# Fitting a minibinder to an ABC transporter ATPase

How does a small protein grip a surface where oily and charged groups lie side by side? This site, on an ABC transporter ATPase from a Flammeovirgaceae bacterium, mixes aliphatic and aromatic side chains with arginines, lysine and a polar loop. A partner must cover the nonpolar parts without stranding polar groups away from water. All structures and binding outcomes here are computed, and none is measured.

Target sequence: MYVQLDKISGNARCWIYTLENVNRNVSEEINKFLTKLCENWMTHGQPVKASYKIYNDSYIILFAEKSISGCSIDDTNRSIREKLNDLSIGIMPNSKIGIFNDEKIVYYDRLSLINKLKEREILNTDKMINTTVQTKDEYDKKWIVEINKSWLVNFIK

Starting binder, 66 residues: NKITRADVGEALKELVKLIFANKGSPNYEELEEEFNDLFDELLEAGDDPEELKKIRQEVMDILDSQ

Structure prediction before any mutation:
Amino acid sequence: MYVQLDKISGNARCWIYTLENVNRNVSEEINKFLTKLCENWMTHGQPVKASYKIYNDSYIILFAEKSISGCSIDDTNRSIREKLNDLSIGIMPNSKIGIFNDEKIVYYDRLSLINKLKEREILNTDKMINTTVQTKDEYDKKWIVEINKSWLVNFIK
Amino acid sequence: NKITRADVGEALKELVKLIFANKGSPNYEELEEEFNDLFDELLEAGDDPEELKKIRQEVMDILDSQ
Repeated sequence: MYVQLDKISGNARCWIYTLENVNRNVSEEINKFLTKLCENWMTHGQPVKASYKIYNDSYIILFAEKSISGCSIDDTNRSIREKLNDLSIGIMPNSKIGIFNDEKIVYYDRLSLINKLKEREILNTDKMINTTVQTKDEYDKKWIVEINKSWLVNFIK
Repeated sequence: NKITRADVGEALKELVKLIFANKGSPNYEELEEEFNDLFDELLEAGDDPEELKKIRQEVMDILDSQ
């Protein structure tokens, strides 16, 4: 059962997909697909209160209020991956770290990022995407963090 | 500014936290592959088996604590 994002519980679990090269014309099609996916989402024959966020055309975050079975989330993942493939949108690993460069997100491997911090090519006041959030409440509070408030702070001297 | 074994160790410990955050997620297997690749880089970054054991134990401690 689709609900608006501001009406979903703070305890709702979230799942994150990192998107690769979203074209301008596909955002409406992704919105329609995700709304329908949330409307039809069932676990144990019961509707799931669910919502989604498309952040900066770079991330899909799914939210669901109930304990979702492993089979249900696997089916949901398969549907998302198939739809994104039909739209020629890639998914990159959540292990990639997104750093804001102005209004754009640039992605790094962990070791490459550490090296750039040591070389001062990326600053401790730069902002990063936190893909470790697990709930709606954590997403609302911790989705974007400054590097100096993250685990990376120890690499800045 | 070379990447040190300690740097790889810190990256591994944080990646383990991300893996737990994605437990039951469709991205879990991709994160395990990233862990294995990063662990292989740990083996290449140094020769000291005692330091490697120490880093492994730190990673296992995080796994146990969630």

The binder's first helix initially lies along target R110, L111, I114, W151 and F155, while its second crosses the target loop around N94 and S95. Every edit is to the binder, and each mutant is compared with its parent, the best design so far.

## N27H/L31Y

Q: Is N27H/L31Y harmful or helpful to the complex?

A: Helpful, by prediction, so it becomes the parent. In the second helix, H27 keeps asparagine's hydrogen bond to the target's I16 backbone, trades the one to R81 for one to N94, and rests against Y17. Y31 covers target N94 as well as S95, which leucine already touches. Binder E30 also gains a hydrogen bond to the N94 backbone. Flat rings with polar groups plausibly suit this polar surface, though neither edit can be credited alone.

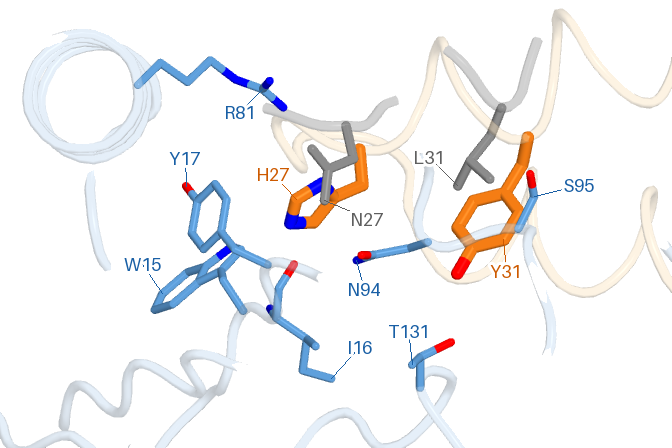
N27H/L31Y near target I16, Y17, N94 and S95, with old side chains gray, new ones orange and target residues blue. Here and below, any dashes link polar atoms that lie close in one sampled model; a bond that most other predictions lack is treated as absent in the text.

## E14I/E41D

Q: What do you predict E14I/E41D does to target engagement?

A: Probably much weaker engagement, with no reliable placement of the binder. In the parent, first-helix E14 forms a salt bridge with target R110 and leans on W151, while second-helix E41 only grazes L111. Isoleucine cannot pair with arginine, which may contribute.

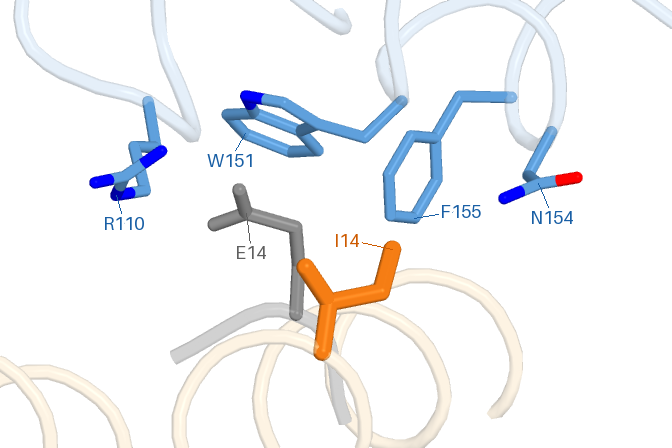
E14I near target R110, W151 and F155.

## A11I/H27F

Q: Does A11I/H27F improve binding?

A: No, predicted binding is worse. The binder docks differently, and neither new residue keeps a stable contact. First-helix A11 sits against target R110 in the parent, where isoleucine may be too bulky, and phenylalanine lacks the ring nitrogens H27 uses for hydrogen bonding.

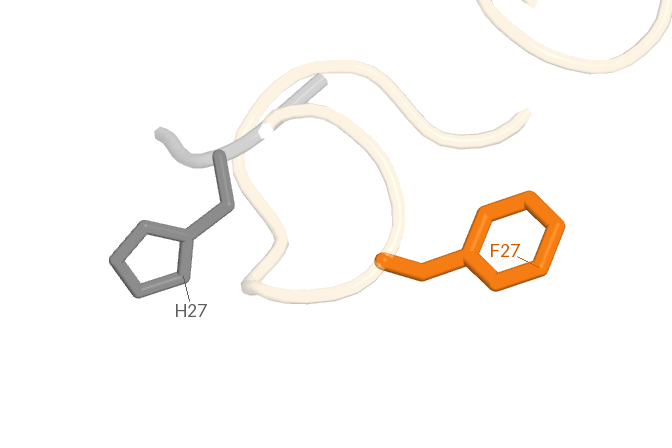
H27F, with the parent overlaid on the new pose and no target residue near enough to draw.

## V8I/A11S

Q: Is V8I/A11S a stronger binder?

A: No, it is predicted to be far weaker, and no dependable pose emerges. The parent's first helix sets V8 against target L111 and A11 against R110. Serine may bring an unsatisfied hydroxyl into this patch, but the two edits cannot be separated here.

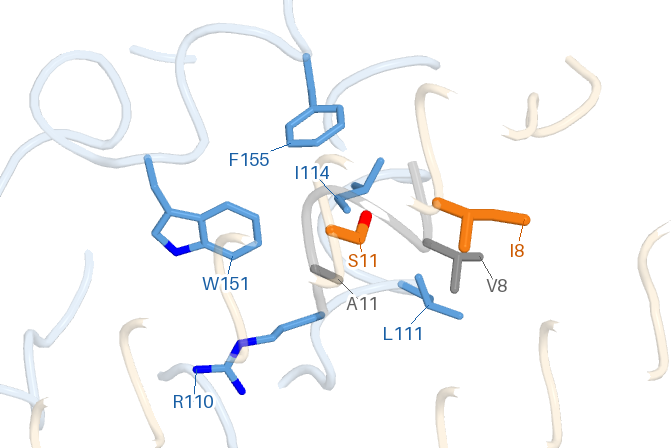
V8I/A11S, overlaid on the parent's pose, near target R110, L111 and I114.

## D7M/Y31N

Q: Where does D7M/Y31N stand relative to the parent?

A: Far behind in predicted binding. Methionine removes the first-helix charge that pairs D7 with target K118, and asparagine removes the ring covering N94 and S95. Neither holds a lasting contact. The binder shifts, and its I3, V8 and A11 lose their packing on target I114, L111 and R110, respectively.

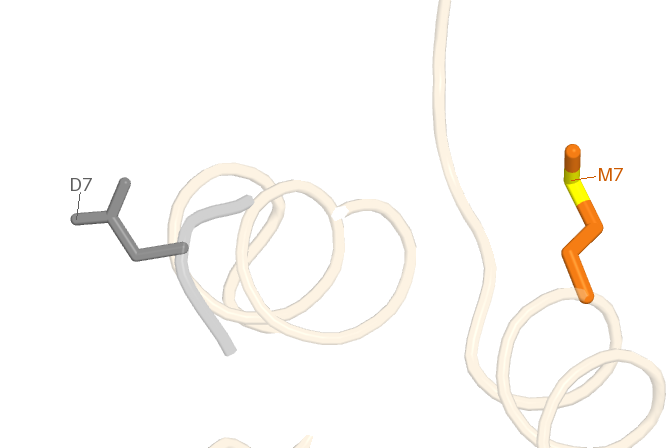
D7M, with the parent overlaid on the new pose and no target residue within drawing range.

## E14S/H27F

Q: Is E14S/H27F harmful or helpful to the complex?

A: Neither; the prediction is roughly neutral, and the parent stays. Yet the binder adopts another pose, without E14's salt bridge to target R110 or H27's hydrogen bonds, and neither replacement touches the target consistently. The contacts do not explain the tie.

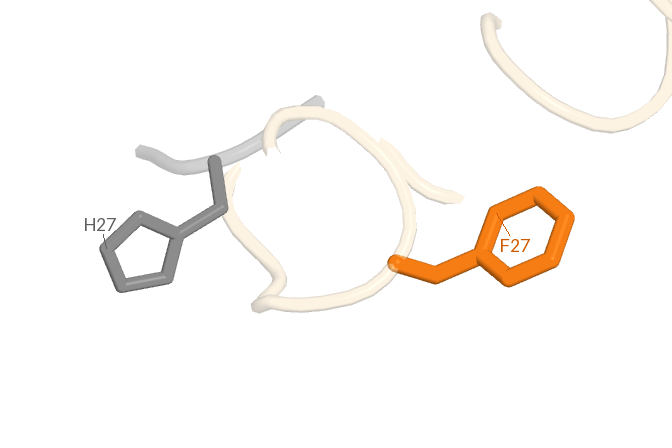
H27F, with the parent superposed on the new pose and no target residue close enough to show.

## E30F/E34D

Q: What should E30F/E34D do to target engagement?

A: Probably weaken it greatly. In the second helix, F30 still touches target P93 but loses glutamate's salt bridge to R81 and hydrogen bond to the N94 backbone. D34 keeps its hydrogen bond to target S95, but the R110 salt bridge disappears, presumably because aspartate is too short.

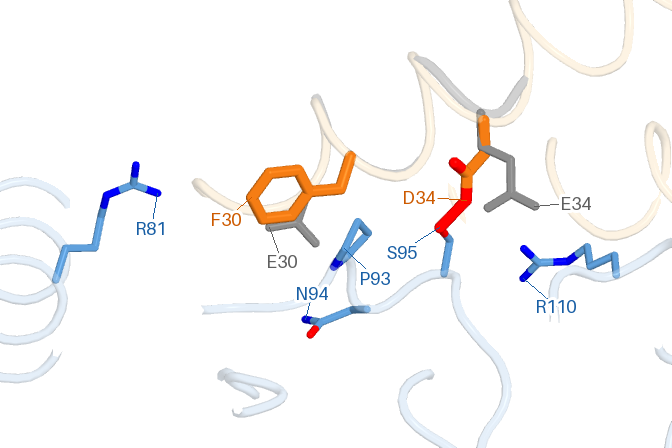
E30F/E34D near target R81, N94, S95 and R110.

## I3V/V8I

Q: Does I3V/V8I improve binding?

A: Yes, the prediction improves, and this is the new parent. In the N-terminal loop, V3 keeps target L111 and N115 but gives up I114. I8 meets L111 as valine does, and binder A11 now reaches target W151. Redistributing nonpolar bulk may improve the fit. Since V8I is tolerated here, suspicion for the V8I/A11S result falls on the serine or on that combination.

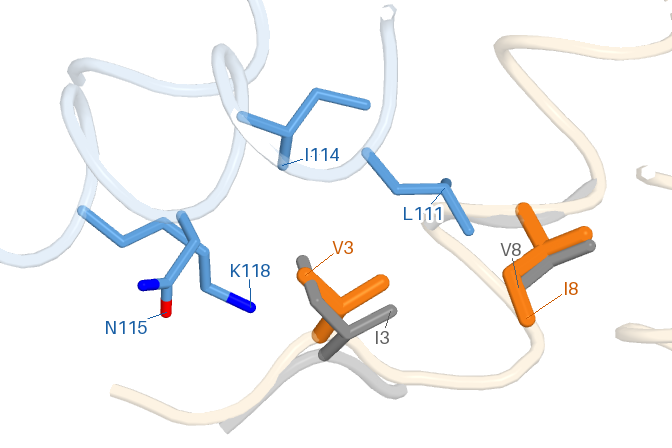
I3V/V8I near target L111, I114 and N115.

## E30D/E34R

Q: Is E30D/E34R a stronger binder?

A: No, it is computed to be weaker. The binder settles elsewhere, and both positions lose their hold on the target loop and nearby arginines. E34 pairs with target R110 in the parent, so an arginine in its place probably meets repulsion.

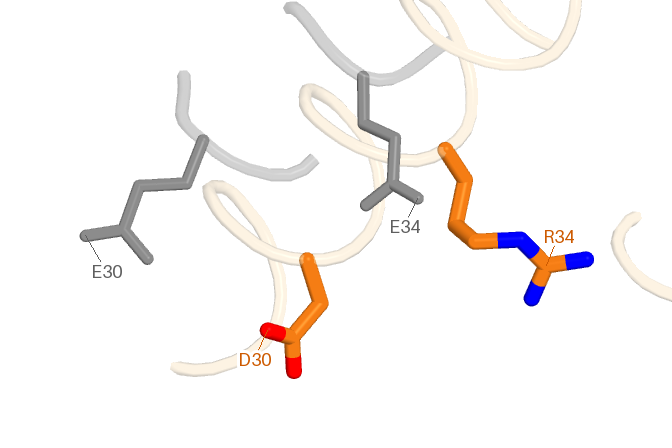
E30D/E34R, with the parent overlaid on the new pose and no target residue near enough to draw.

## K2L/E30D

Q: Where does K2L/E30D stand relative to the parent?

A: Ahead in predicted binding, and both edits carry forward. In the N-terminal loop, L2 keeps the backbone hydrogen bond to target K118, adds one to N115, and lies against K118 and E119. Removing a positive charge beside K118 may help. D30 gives up the salt bridge to target R81 but keeps P93 and the N94 backbone bond, while its own backbone bonds to S95. Binder H27 gains packing on target I16 and E34 bonds to the R110 backbone, although A11 loses its firm contact with W151. The R81 bridge thus appears dispensable.

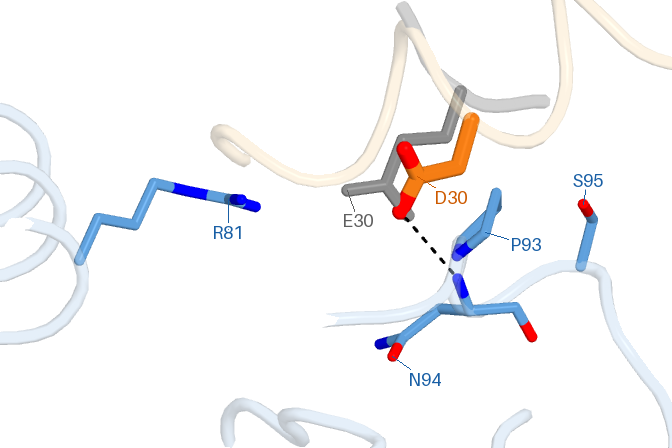
E30D near target R81, P93, N94 and S95.

## L2W/D7Q

Q: Is L2W/D7Q harmful or helpful to the complex?

A: Very harmful, by prediction, with no trustworthy pose. Tryptophan may crowd the space L2 occupies beside target K118 and E119, and glutamine cannot reproduce D7's salt bridge to K118.

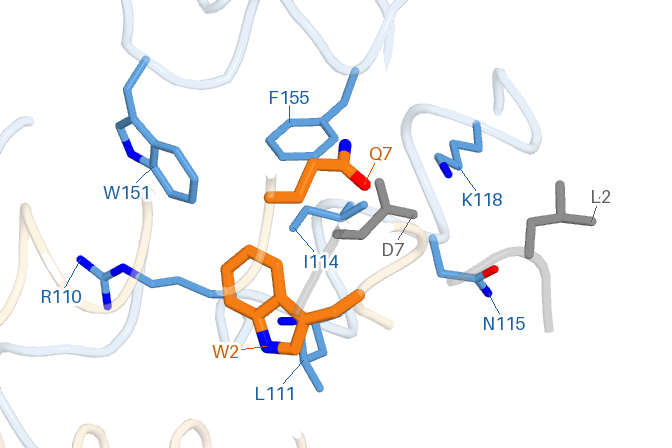
L2W/D7Q, overlaid on the parent's pose, near target I114, N115 and K118.

## E10L/A11V

Q: What do you predict E10L/A11V does to target engagement?

A: Probably weaker engagement. First-helix L10 touches target F155 just as glutamate does, and V11 presses on R110, L111 and W151, which alanine only brushes. But binder D7 loses target I114, H27 loses its packing on N94, and E34 loses the R110 backbone. The added bulk may lever the helices off their seat.

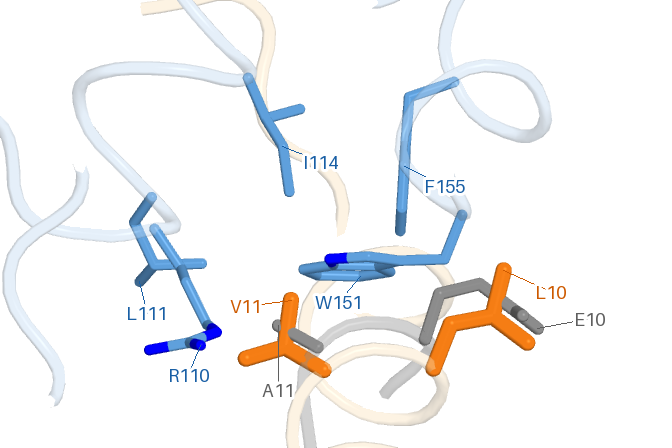
E10L/A11V near target R110, L111, W151 and F155.

## E10L/L38D

Q: Does E10L/L38D improve binding?

A: No, predicted binding is much worse. L10 touches target N154 as well as F155, and second-helix D38 swaps leucine's contact with L111 for a salt bridge to R110. Meanwhile binder P26, H27 and D30 lose contacts with target I73, I16 and N94, respectively. An exposed ion pair may be poor payment for nonpolar packing.

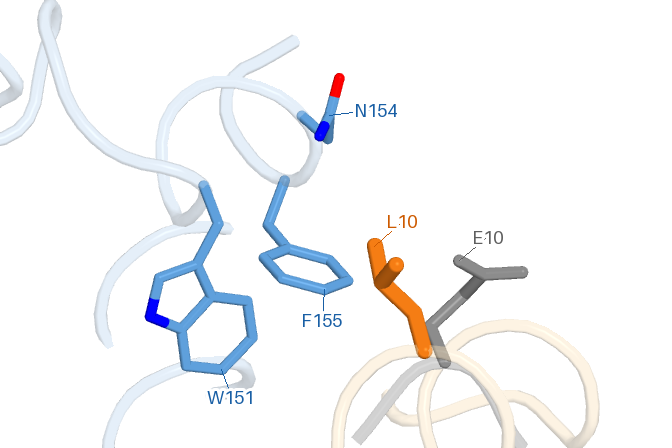
E10L near target W151, N154 and F155.

## A11Y/E14L

Q: Is A11Y/E14L a stronger binder?

A: No, it is predicted to be far weaker. Y11 reaches target R110, L111 and F155, L14 retains W151, and binder S25 gains a hydrogen bond to target W15. However, binder L2 loses its bond to K118, D7 leaves I114 and L15 leaves R110. The tyrosine may act as a wedge.

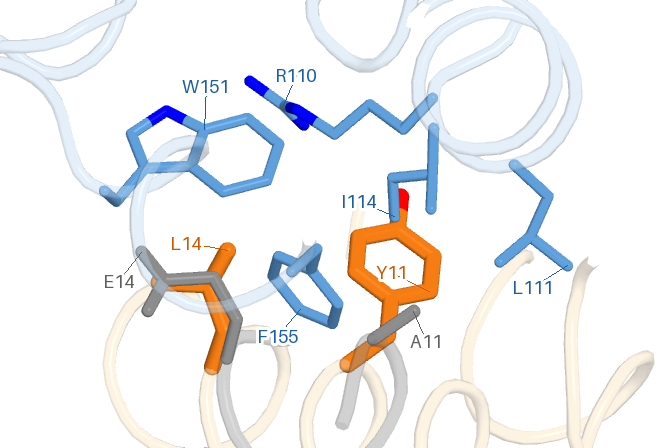
A11Y/E14L near target R110, L111, W151 and F155.

## L15Y/L18S

Q: Where does L15Y/L18S stand relative to the parent?

A: Far behind, by prediction, and its placement is uncertain. These first-helix leucines rest on target R110 and T132 in the parent. Tyrosine may overfill the first spot, while serine would leave the second uncovered.

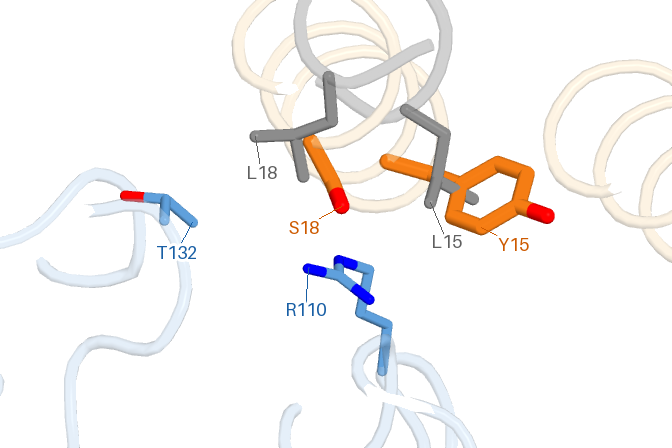
L15Y/L18S, overlaid on the parent's pose, near target R110 and T132.

## E14W/D30S

Q: Is E14W/D30S harmful or helpful to the complex?

A: Harmful in the prediction. W14 meets target W151, as glutamate already does. S30 keeps target P93 but loses the hydrogen bonds to N94 and S95. Binder E34 also loses its bond to S95, while D7 and L15 slip off target I114 and R110. Serine may be too short to secure the loop.

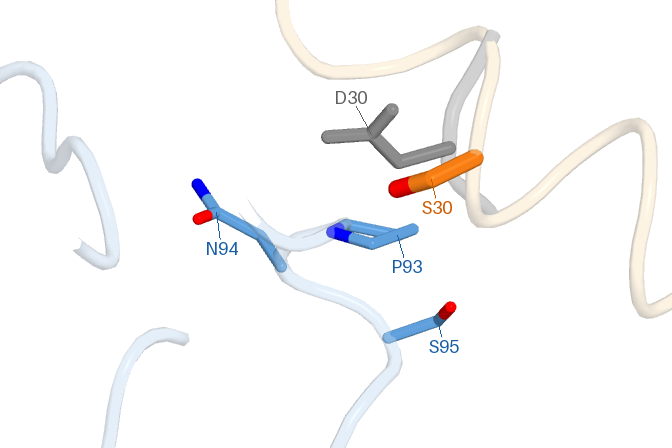
D30S near target P93, N94 and S95.

## A11Y/Y31A

Q: What should A11Y/Y31A do to target engagement?

A: Probably weaken it greatly. Y11 hydrogen-bonds to target R110 and touches L111, W151 and F155, and binder L18 and A21 gain contacts. Yet A31 scarcely reaches target N94, and binder L2, V3 and D7 lose contacts with K118, L111 and I114, respectively. Both A11Y mutants loosen the N-terminal end, supporting the wedge idea.

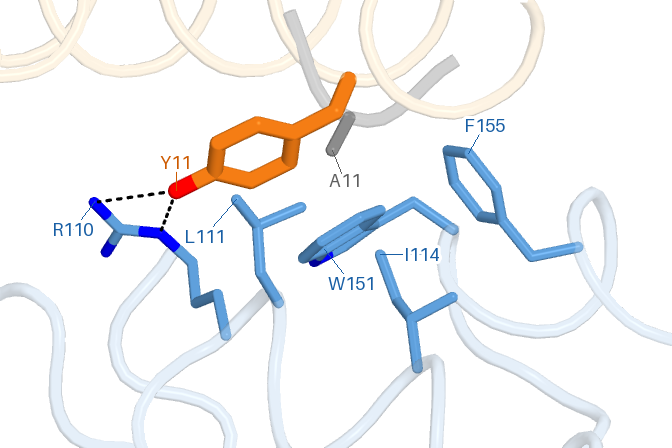
A11Y near target R110, L111, W151 and F155.

## L2F/Y31H

Q: Does L2F/Y31H improve binding?

A: No, predicted binding is much worse. The binder takes a different pose, with neither new ring in sustained contact. Phenylalanine may fit poorly beside target K118, and histidine may cover N94 and S95 less well than tyrosine.

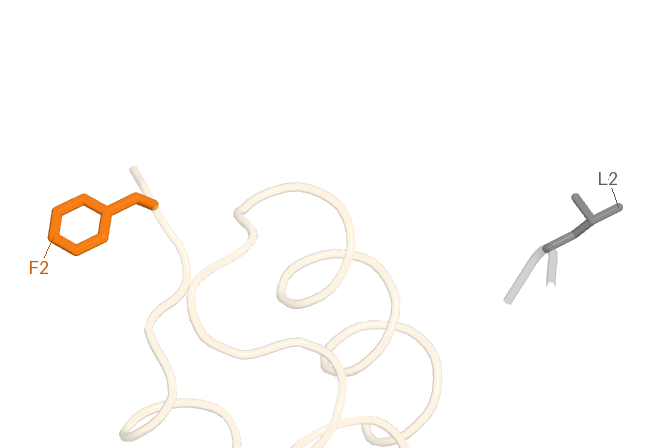
L2F, with the parent overlaid on the new pose and no target residue within drawing range.

## L15Y/Y31E

Q: Is L15Y/Y31E a stronger binder?

A: No, it is computed to be far weaker. Y15 keeps target R110 and adds S95, while E31 replaces ring packing with a hydrogen bond to the N94 backbone. Binder D30 loses its bonds to that loop, and H27 its packing on N94. The new glutamate may compete with D30.

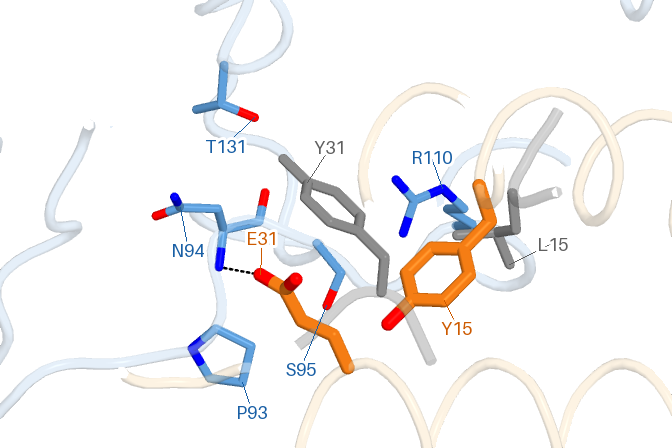
L15Y/Y31E near target N94, S95 and R110.

## What this target asks of a binder

The best design carries K2L/I3V/V8I/N27H/E30D/L31Y. It is predicted to bind far better than the start, with a confidently modelled interface.

Final sequence: NLVTRADIGEALKELVKLIFANKGSPHYEDYEEEFNDLFDELLEAGDDPEELKKIRQEVMDILDSQ

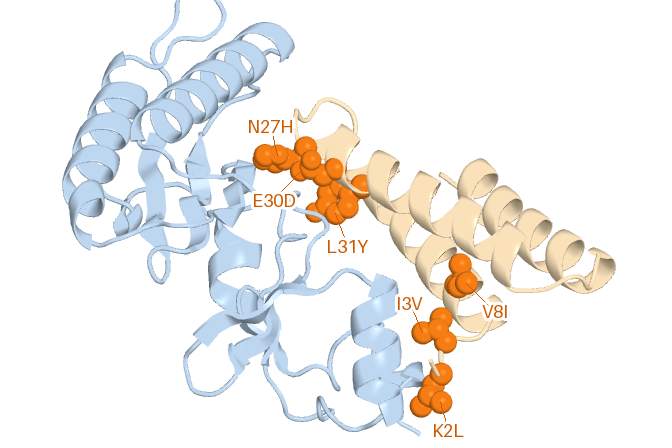
The final complex, target pale blue and binder pale orange, with side chains that differ from the start as orange spheres.

Because edits come in pairs, each single-position preference is an inference. Along the target's helical patch, the predictions favor medium-sized aliphatic side chains: binder V3, I8 and L38 around target L111, L2 beside K118, and L15 against R110, with L18 farther along on T132. They favor acids at binder D7 and E34, long enough to reach target K118 and R110. Binder E10 and E14 rest on target F155 and W151, and no mutant making them nonpolar comes out ahead.

At the target's polar loop and neighboring strand, the predictions favor binder H27 bonding to the I16 backbone, D30 bonding to N94 and S95, and Y31 covering both.

They disfavor bulk or serine in place of binder A11, aromatics at positions 2 and 15, loss of the acid at 7, a positive charge at 34, an acid at 38, and smaller or charged replacements for Y31. Above all, they favor keeping both ends of the interface seated, since new local contacts repeatedly come with losses elsewhere.